# Designing a minibinder against chorismate lyase

This site on a Pseudonocardiaceae chorismate lyase asks a binder to cover greasy and charged groups at once. Tryptophan, isoleucine and proline side chains lie among arginines and an aspartate, across helices and their neighboring loops. Burying the nonpolar surface is generally favorable, but polar groups buried with it need partners to replace water.

Target sequence: MIHTKPVTDEYTARADRLARAIRISPRFLDTLTWWCGFPLRRVPRQPDVVHAVTEDEGLLLNLPMGWEVLRRDGYLVPALGEPEPLAAITSLLYLPRLCLTSGQLAELHAGHVTVGVLTDAPRATHYVAYLGTTPGDGVPALRSRATLSPGGQPAVLVEEIVFWHVLTARAPQFLPHARPSAAAR

Starting binder, 69 residues: MKKRRTFKFFFRVEKENAEEFLEVFAEDGNTQVDPIETGDAETGVDVTVTRTVDDDDDDDDLADEDDDD

Co-folded model of the target and the binder:
Amino acid sequence: MIHTKPVTDEYTARADRLARAIRISPRFLDTLTWWCGFPLRRVPRQPDVVHAVTEDEGLLLNLPMGWEVLRRDGYLVPALGEPEPLAAITSLLYLPRLCLTSGQLAELHAGHVTVGVLTDAPRATHYVAYLGTTPGDGVPALRSRATLSPGGQPAVLVEEIVFWHVLTARAPQFLPHARPSAAAR
Amino acid sequence: MKKRRTFKFFFRVEKENAEEFLEVFAEDGNTQVDPIETGDAETGVDVTVTRTVDDDDDDDDLADEDDDD
Repeated sequence: MIHTKPVTDEYTARADRLARAIRISPRFLDTLTWWCGFPLRRVPRQPDVVHAVTEDEGLLLNLPMGWEVLRRDGYLVPALGEPEPLAAITSLLYLPRLCLTSGQLAELHAGHVTVGVLTDAPRATHYVAYLGTTPGDGVPALRSRATLSPGGQPAVLVEEIVFWHVLTARAPQFLPHARPSAAAR
Repeated sequence: MKKRRTFKFFFRVEKENAEEFLEVFAEDGNTQVDPIETGDAETGVDVTVTRTVDDDDDDDDLADEDDDD
């Protein structure tokens, strides 16, 4: 962690466990669903836009700087009940490498699925960072960066933010006041 | 008696991550990680992750979001 302002050692342990889970798991959505214990869905945060990659984004996507990708911004929210954002995902998609069918493209543009649902591309997680922020609703707790690489070439760059209330409330039957066996790691 | 739900997930985990995956996901008594009948064990491990969730303590079961659609 670059800067920590830890709430308690308990929340640091929860953040570490979720960060480790994100780092090693092939699927962010399923990992977060496992953590939360209820189904999630995607909602668009803003319309998808054409984005020219920066130099750094191009290095990660193996594209020249300035090449155009589709930028998607969305939230993951509970599938039922109150649509409280649990995570925010920004993704850059180089569609020619994704090789989506026209039906999959229509599903992508409808906005209710993550790209990871549409492709079996291997995920390489570059990092997961505990942000060390003060707890609060809507406050980011973890940030991850990953690429999805169908056929061995990167086609998607994702940045994922997990909000603090996921750490404190959404695994609560064994985290906030439960006596989880987390210490047995 | 409280409502209890079971969620099941299927992961294809890279071989080098399989040990840590089990350690992290099966840390508590509410999550079970089982290898499933392997397809191609040379590149990875197929696992089933099962999480049991008690939907409510005493005071919160009026409206819950317990289904996995």

All structures here are computed models, and the binding outcomes are predictions drawn from them, not measurements.

The starting binder meets the site with a helix and three strands. Its helix lies against target Arg17, Arg20, Ala21 and Ile24, while Phe7, Phe9 and Phe11 of its first strand span the surface from target Pro26 to Pro39. Each round mutates the running best, initially this design. Mutated positions always belong to the binder.

## The binder helix and its surroundings

Round 1 introduces Asn30Leu/Val49Ile, and the design ranks far lower. Loop residue Asn30 has no stable contact, whereas leucine rests against target Gln173. Position 49, in the third strand, only grazes target Trp34 as either valine or isoleucine. These contacts do not explain the drop, and both mutations are discarded.

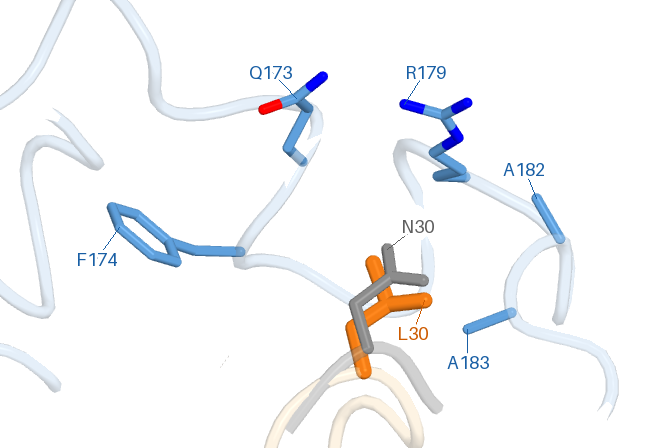
Asn30Leu near target Gln173 and Phe174, with the old side chain gray, the new one orange and target residues blue. Dashes in these pictures mark polar contacts in a single prediction; a bond that most other predictions lack is treated as absent in the text.

With Phe11Gln/Glu27Tyr in round 2, the modelled interface deteriorates sharply. Phe11 ordinarily covers target Pro26 and Asp30, and helix residue Glu27 forms a salt bridge with target Arg17. The mutant cannot be placed reliably, so its contacts are unknown. Losing either the nonpolar cover or the charge pair could be responsible, and the starting design stays.

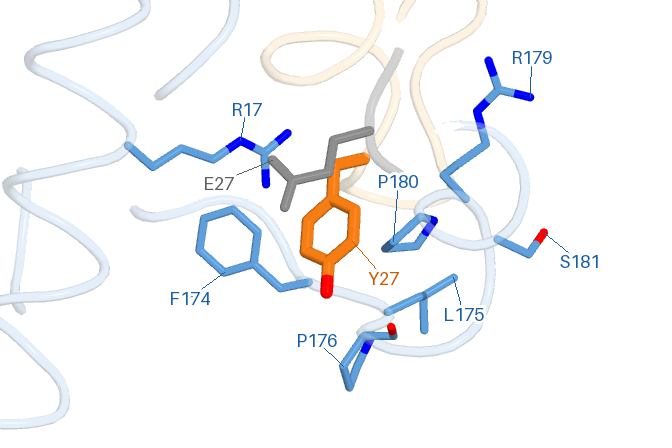
Glu27Tyr with target Arg17, Phe174 and Leu175.

Round 3 makes Arg12Asn/Gly29Ser, which ranks higher. Position 12 in the first strand just brushes target Pro26 before and after, and loop position 29 has no lasting contact in either form. Serine may restrain a loop that glycine leaves flexible, but the contacts offer no explanation. The pair becomes part of the running best.

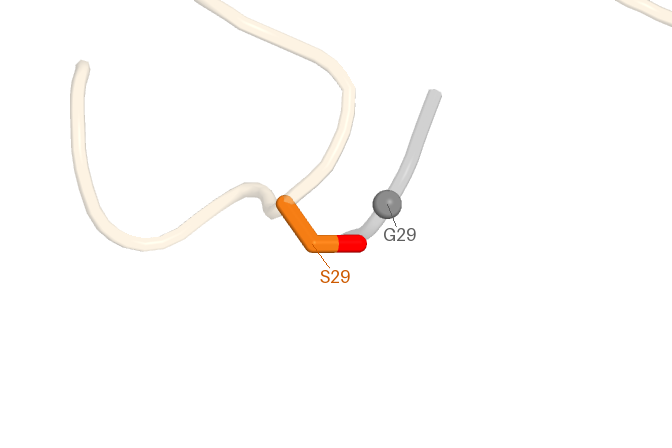
Gly29Ser, with no target residue near enough to be drawn.

## Around the target tryptophan

In round 4, Phe9Gln/Glu27Pro ranks lower. Phe9 lies against target Asp30, Thr33 and Trp34. Glutamine still touches the latter two and hydrogen-bonds to the backbone of Asp30 and Trp34. Pro27 reaches target Phe174 but gives up the glutamate's salt bridge, which in the running best is with target Arg20. Binder Phe7 also leaves target Phe38 and Pro39. The new hydrogen bonds may be poor compensation for nonpolar burial and a charge pair, and neither mutation is kept.

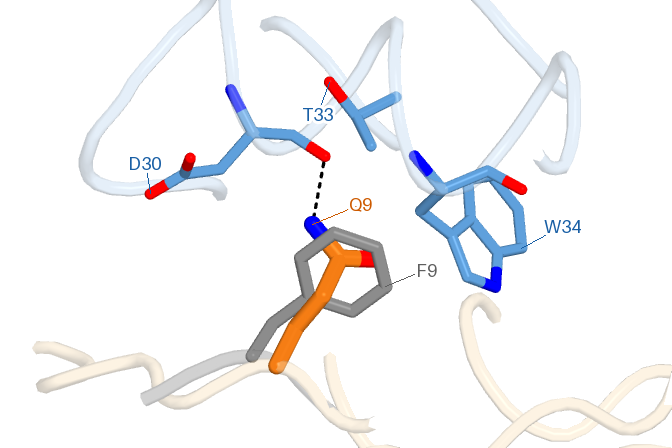
Phe9Gln beside target Asp30, Thr33 and Trp34.

Thr31Trp/Arg51Trp follows in round 5, and the modelled interface deteriorates badly. Binder Thr31, in the second strand, hydrogen-bonds to target Trp34. Arg51, in the third, lies against that tryptophan and donates hydrogen bonds to the backbone of target Trp34 and Trp35. No trustworthy complex emerges for the mutant. Bulky indoles plausibly crowd this spot and cannot reproduce its polar contacts, so the pair is dropped.

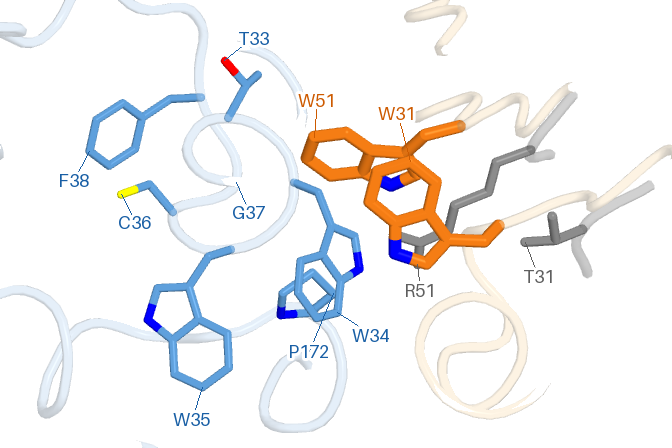
Thr31Trp/Arg51Trp around target Trp34, Trp35 and Gly37.

Round 6 brings Glu14Lys/Asp28Pro, and the modelled interface improves. Both positions are in loops. Glu14 has no consistent partner, while lysine hydrogen-bonds to the backbone of target Arg123. Asp28 only skims target Arg17 and Trp34, while proline nestles against target Trp34, Pro172 and Phe174, a nonpolar cluster that should suit its ring better than a carboxylate.

Binder Thr31 loses its hydrogen bond to target Trp34, but the backbone of binder Phe25 gains one. Either mutation could account for the improvement, and both are carried forward.

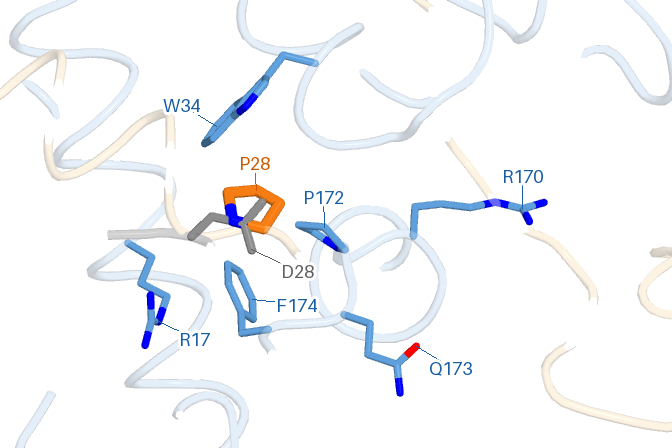
Asp28Pro among target Trp34, Pro172 and Phe174.

After Arg5Lys/Phe25Leu in round 7, the design ranks much lower. Arg5, in the first strand, makes only glancing contact with target Phe38. Phe25 extends from the binder helix to target Ala21, Ser25, Thr31 and Trp34. The mutant's position on the target is uncertain. Leucine may underfill the space the ring occupies, though the lysine cannot be cleared of blame. The running best is unchanged.

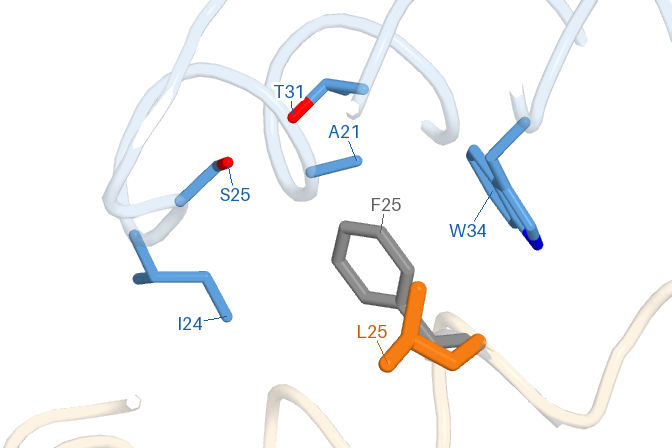
Phe25Leu with target Ala21, Ser25, Thr31 and Trp34.

## The binder strands

Round 8 combines Phe9Ser/Phe11Gln, and the modelled interface deteriorates severely. Where the phenylalanines cover target Pro26, Asp30, Thr33 and Trp34, Ser9 barely reaches Asp30 and Gln11 only grazes target Pro26 and Asp120. Binder Phe7 loses its hold on target Gly37, Phe38 and Pro39. Binder Lys8 gains a salt bridge with target Asp30, apparently too little to replace the strand's nonpolar face. Both phenylalanines stay.

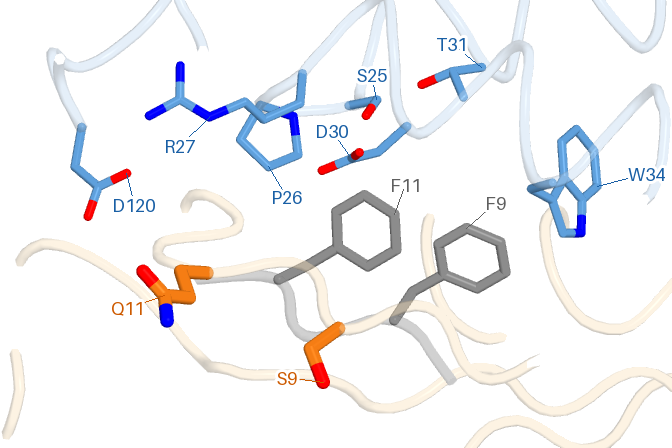
Phe9Ser/Phe11Gln near target Pro26, Asp30 and Trp34.

Round 9 tries Phe9Leu/Asp54Pro, and this design ranks higher. Leucine keeps the phenylalanine's contacts with target Asp30, Thr33 and Trp34. Position 54, in the third strand, has no persistent contact before or after. Binder Arg5 gains a hydrogen bond to the backbone of target Gly37, while binder Phe7 leaves target Phe38 and Pro39.

Taken with the glutamine and serine variants, this suggests that position 9 needs hydrophobic bulk but not an aromatic ring. The gain cannot be assigned to one mutation, and both enter the running best.

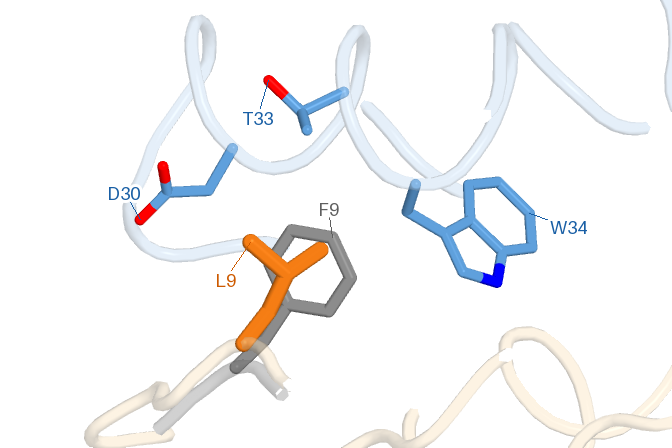
Phe9Leu against target Asp30, Thr33 and Trp34.

Thr31Val/Asp57Met ranks lower in round 10. Binder Thr31 now only brushes target Trp34, and valine, with a methyl in place of the hydroxyl, sits more fully against it. However, binder Arg51 loses its packing on that tryptophan, and binder Arg5 loses its hydrogen bond to target Gly37. Loop position 57 finds no stable partner as either residue. The pair is set aside.

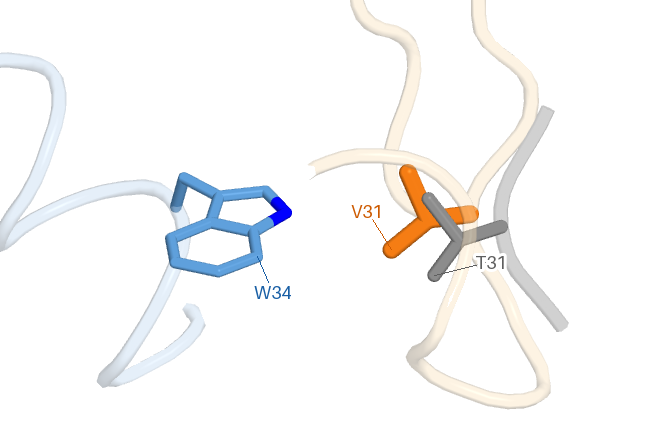
Thr31Val next to target Trp34.

In round 11, Thr31Val/Asp60Leu makes the modelled interface deteriorate. Position 60, in the acidic tail, has no lasting contact in either form. Valine again settles against target Trp34, and the same Arg5 and Arg51 contacts disappear. The repeated pattern points to Val31, which may gain its contact at the expense of more useful ones. Threonine is retained, as is Asp60.

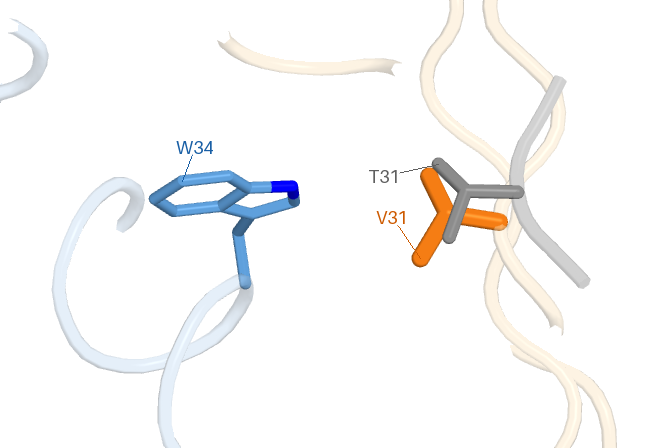
Thr31Val and target Trp34.

## The helix face and the acidic tail

Round 12 makes Val13Phe/Phe25Met, and the design ranks far lower. Val13, in the first strand, rests on target Pro26, and Phe25 fills the space between target Ala21 and Trp34. No dependable complex is obtained. Methionine, like leucine earlier, may be a poor substitute for a flat ring, while phenylalanine could be too large at position 13. Neither is adopted.

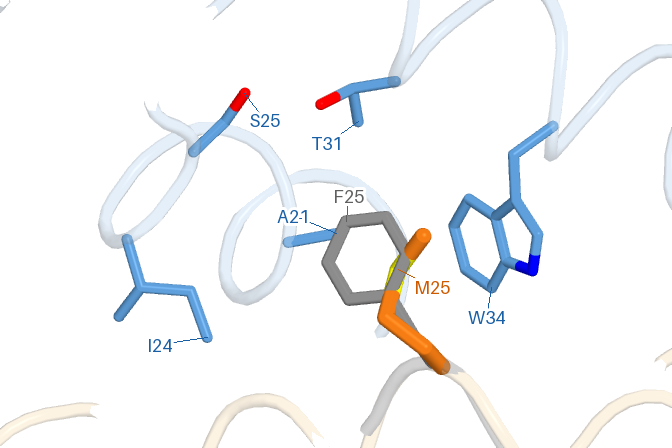
Phe25Met with target Ala21, Ser25, Thr31 and Trp34.

The modelled interface deteriorates steeply with Val13Ala/Glu20Leu in round 13. Alanine shortens the side chain that meets target Pro26. Helix residue Glu20 lies along target Arg20 and Ile24 and forms a salt bridge with the arginine, which leucine cannot do. The mutant has no reliable placement, so either loss remains a possible cause, and the running best stands.

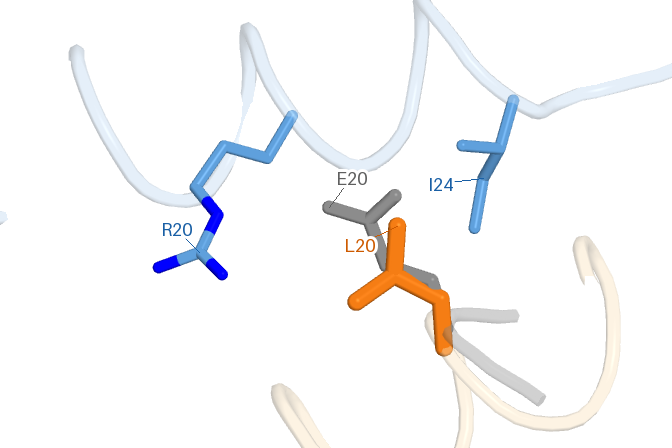
Glu20Leu beside target Arg20 and Ile24.

Round 14, Val24Leu/Asp61Tyr, leaves the ranking essentially unchanged. On the binder helix, Val24 touches target Arg20, Ala21 and Ile24, and leucine keeps the first two. Binder Phe25 loses contact with target Ser25, and tail position 61 has no steady partner either way. The larger aliphatic residue seems tolerated without adding anything, and the pair is not taken forward.

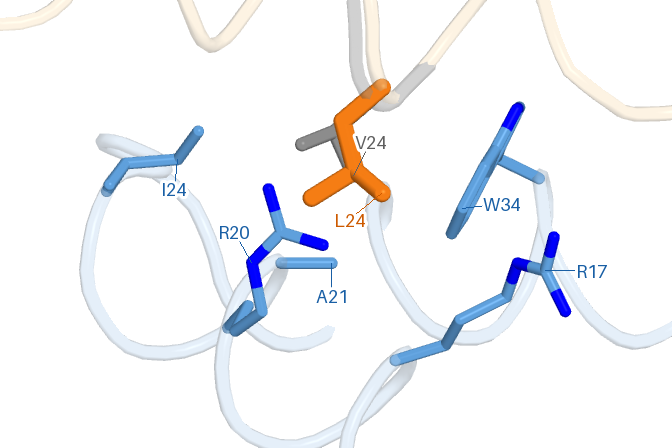
Val24Leu near target Arg20, Ala21 and Ile24.

With Asp60Leu/Asp61Tyr in round 15, the modelled interface holds about level. Neither tail position engages the target before or after, although binder Arg5 gains contact with target Phe38. The apparent tolerance of Leu60 strengthens the case against Val31 in round 11. The running best is retained.

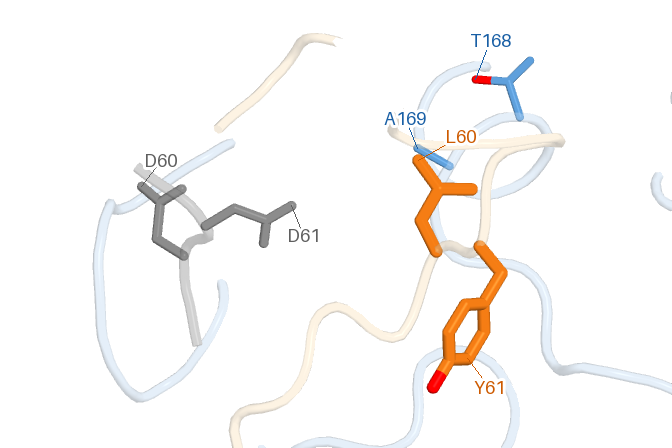
Asp60Leu/Asp61Tyr near target Thr168 and Ala169, with the old binder superimposed on the new pose.

## The whole interface

The best design overall comes from round 9 and carries Phe9Leu/Arg12Asn/Glu14Lys/Asp28Pro/Gly29Ser/Asp54Pro. It ranks far above the start, and its interface is predicted with confidence.

Final binder: MKKRRTFKLFFNVKKENAEEFLEVFAEPSNTQVDPIETGDAETGVDVTVTRTVPDDDDDDDLADEDDDD

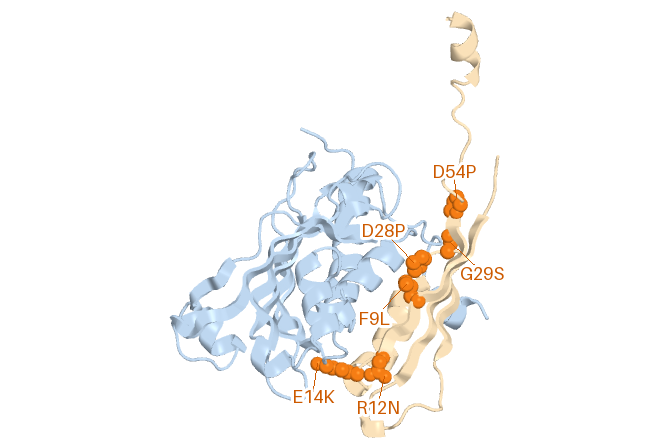
The final complex, with the target pale blue, the binder pale orange and side chains that differ from the start shown as orange spheres.

## What the site asks of a binder

Because mutations were made in pairs, preferences at single positions are inferences. The predictions favor nonpolar cover around target Trp34, supplied by an aromatic ring at binder position 25, a sizable hydrophobe such as leucine at 9 and proline at 28. Binder Phe11 and Val13 cover target Pro26, and a modest aliphatic side chain suffices at 24.

At the rim, the favored model pairs binder Glu20 and Glu23 with target Arg20, and binder Glu27 with target Arg17. Other polar residues bond to the target backbone: Arg5 to Gly37, Lys14 to Arg123, Arg51 to Trp34 and Trp35, and Ser29, in the final model, to Gln173.

The predictions argue against polar replacements at binder positions 9 and 11, aliphatic ones at 25, removal of the glutamates at 20 and 27, valine at 31, and tryptophans at 31 and 51 together. Hydrophobic residues in the acidic tail bring no predicted benefit.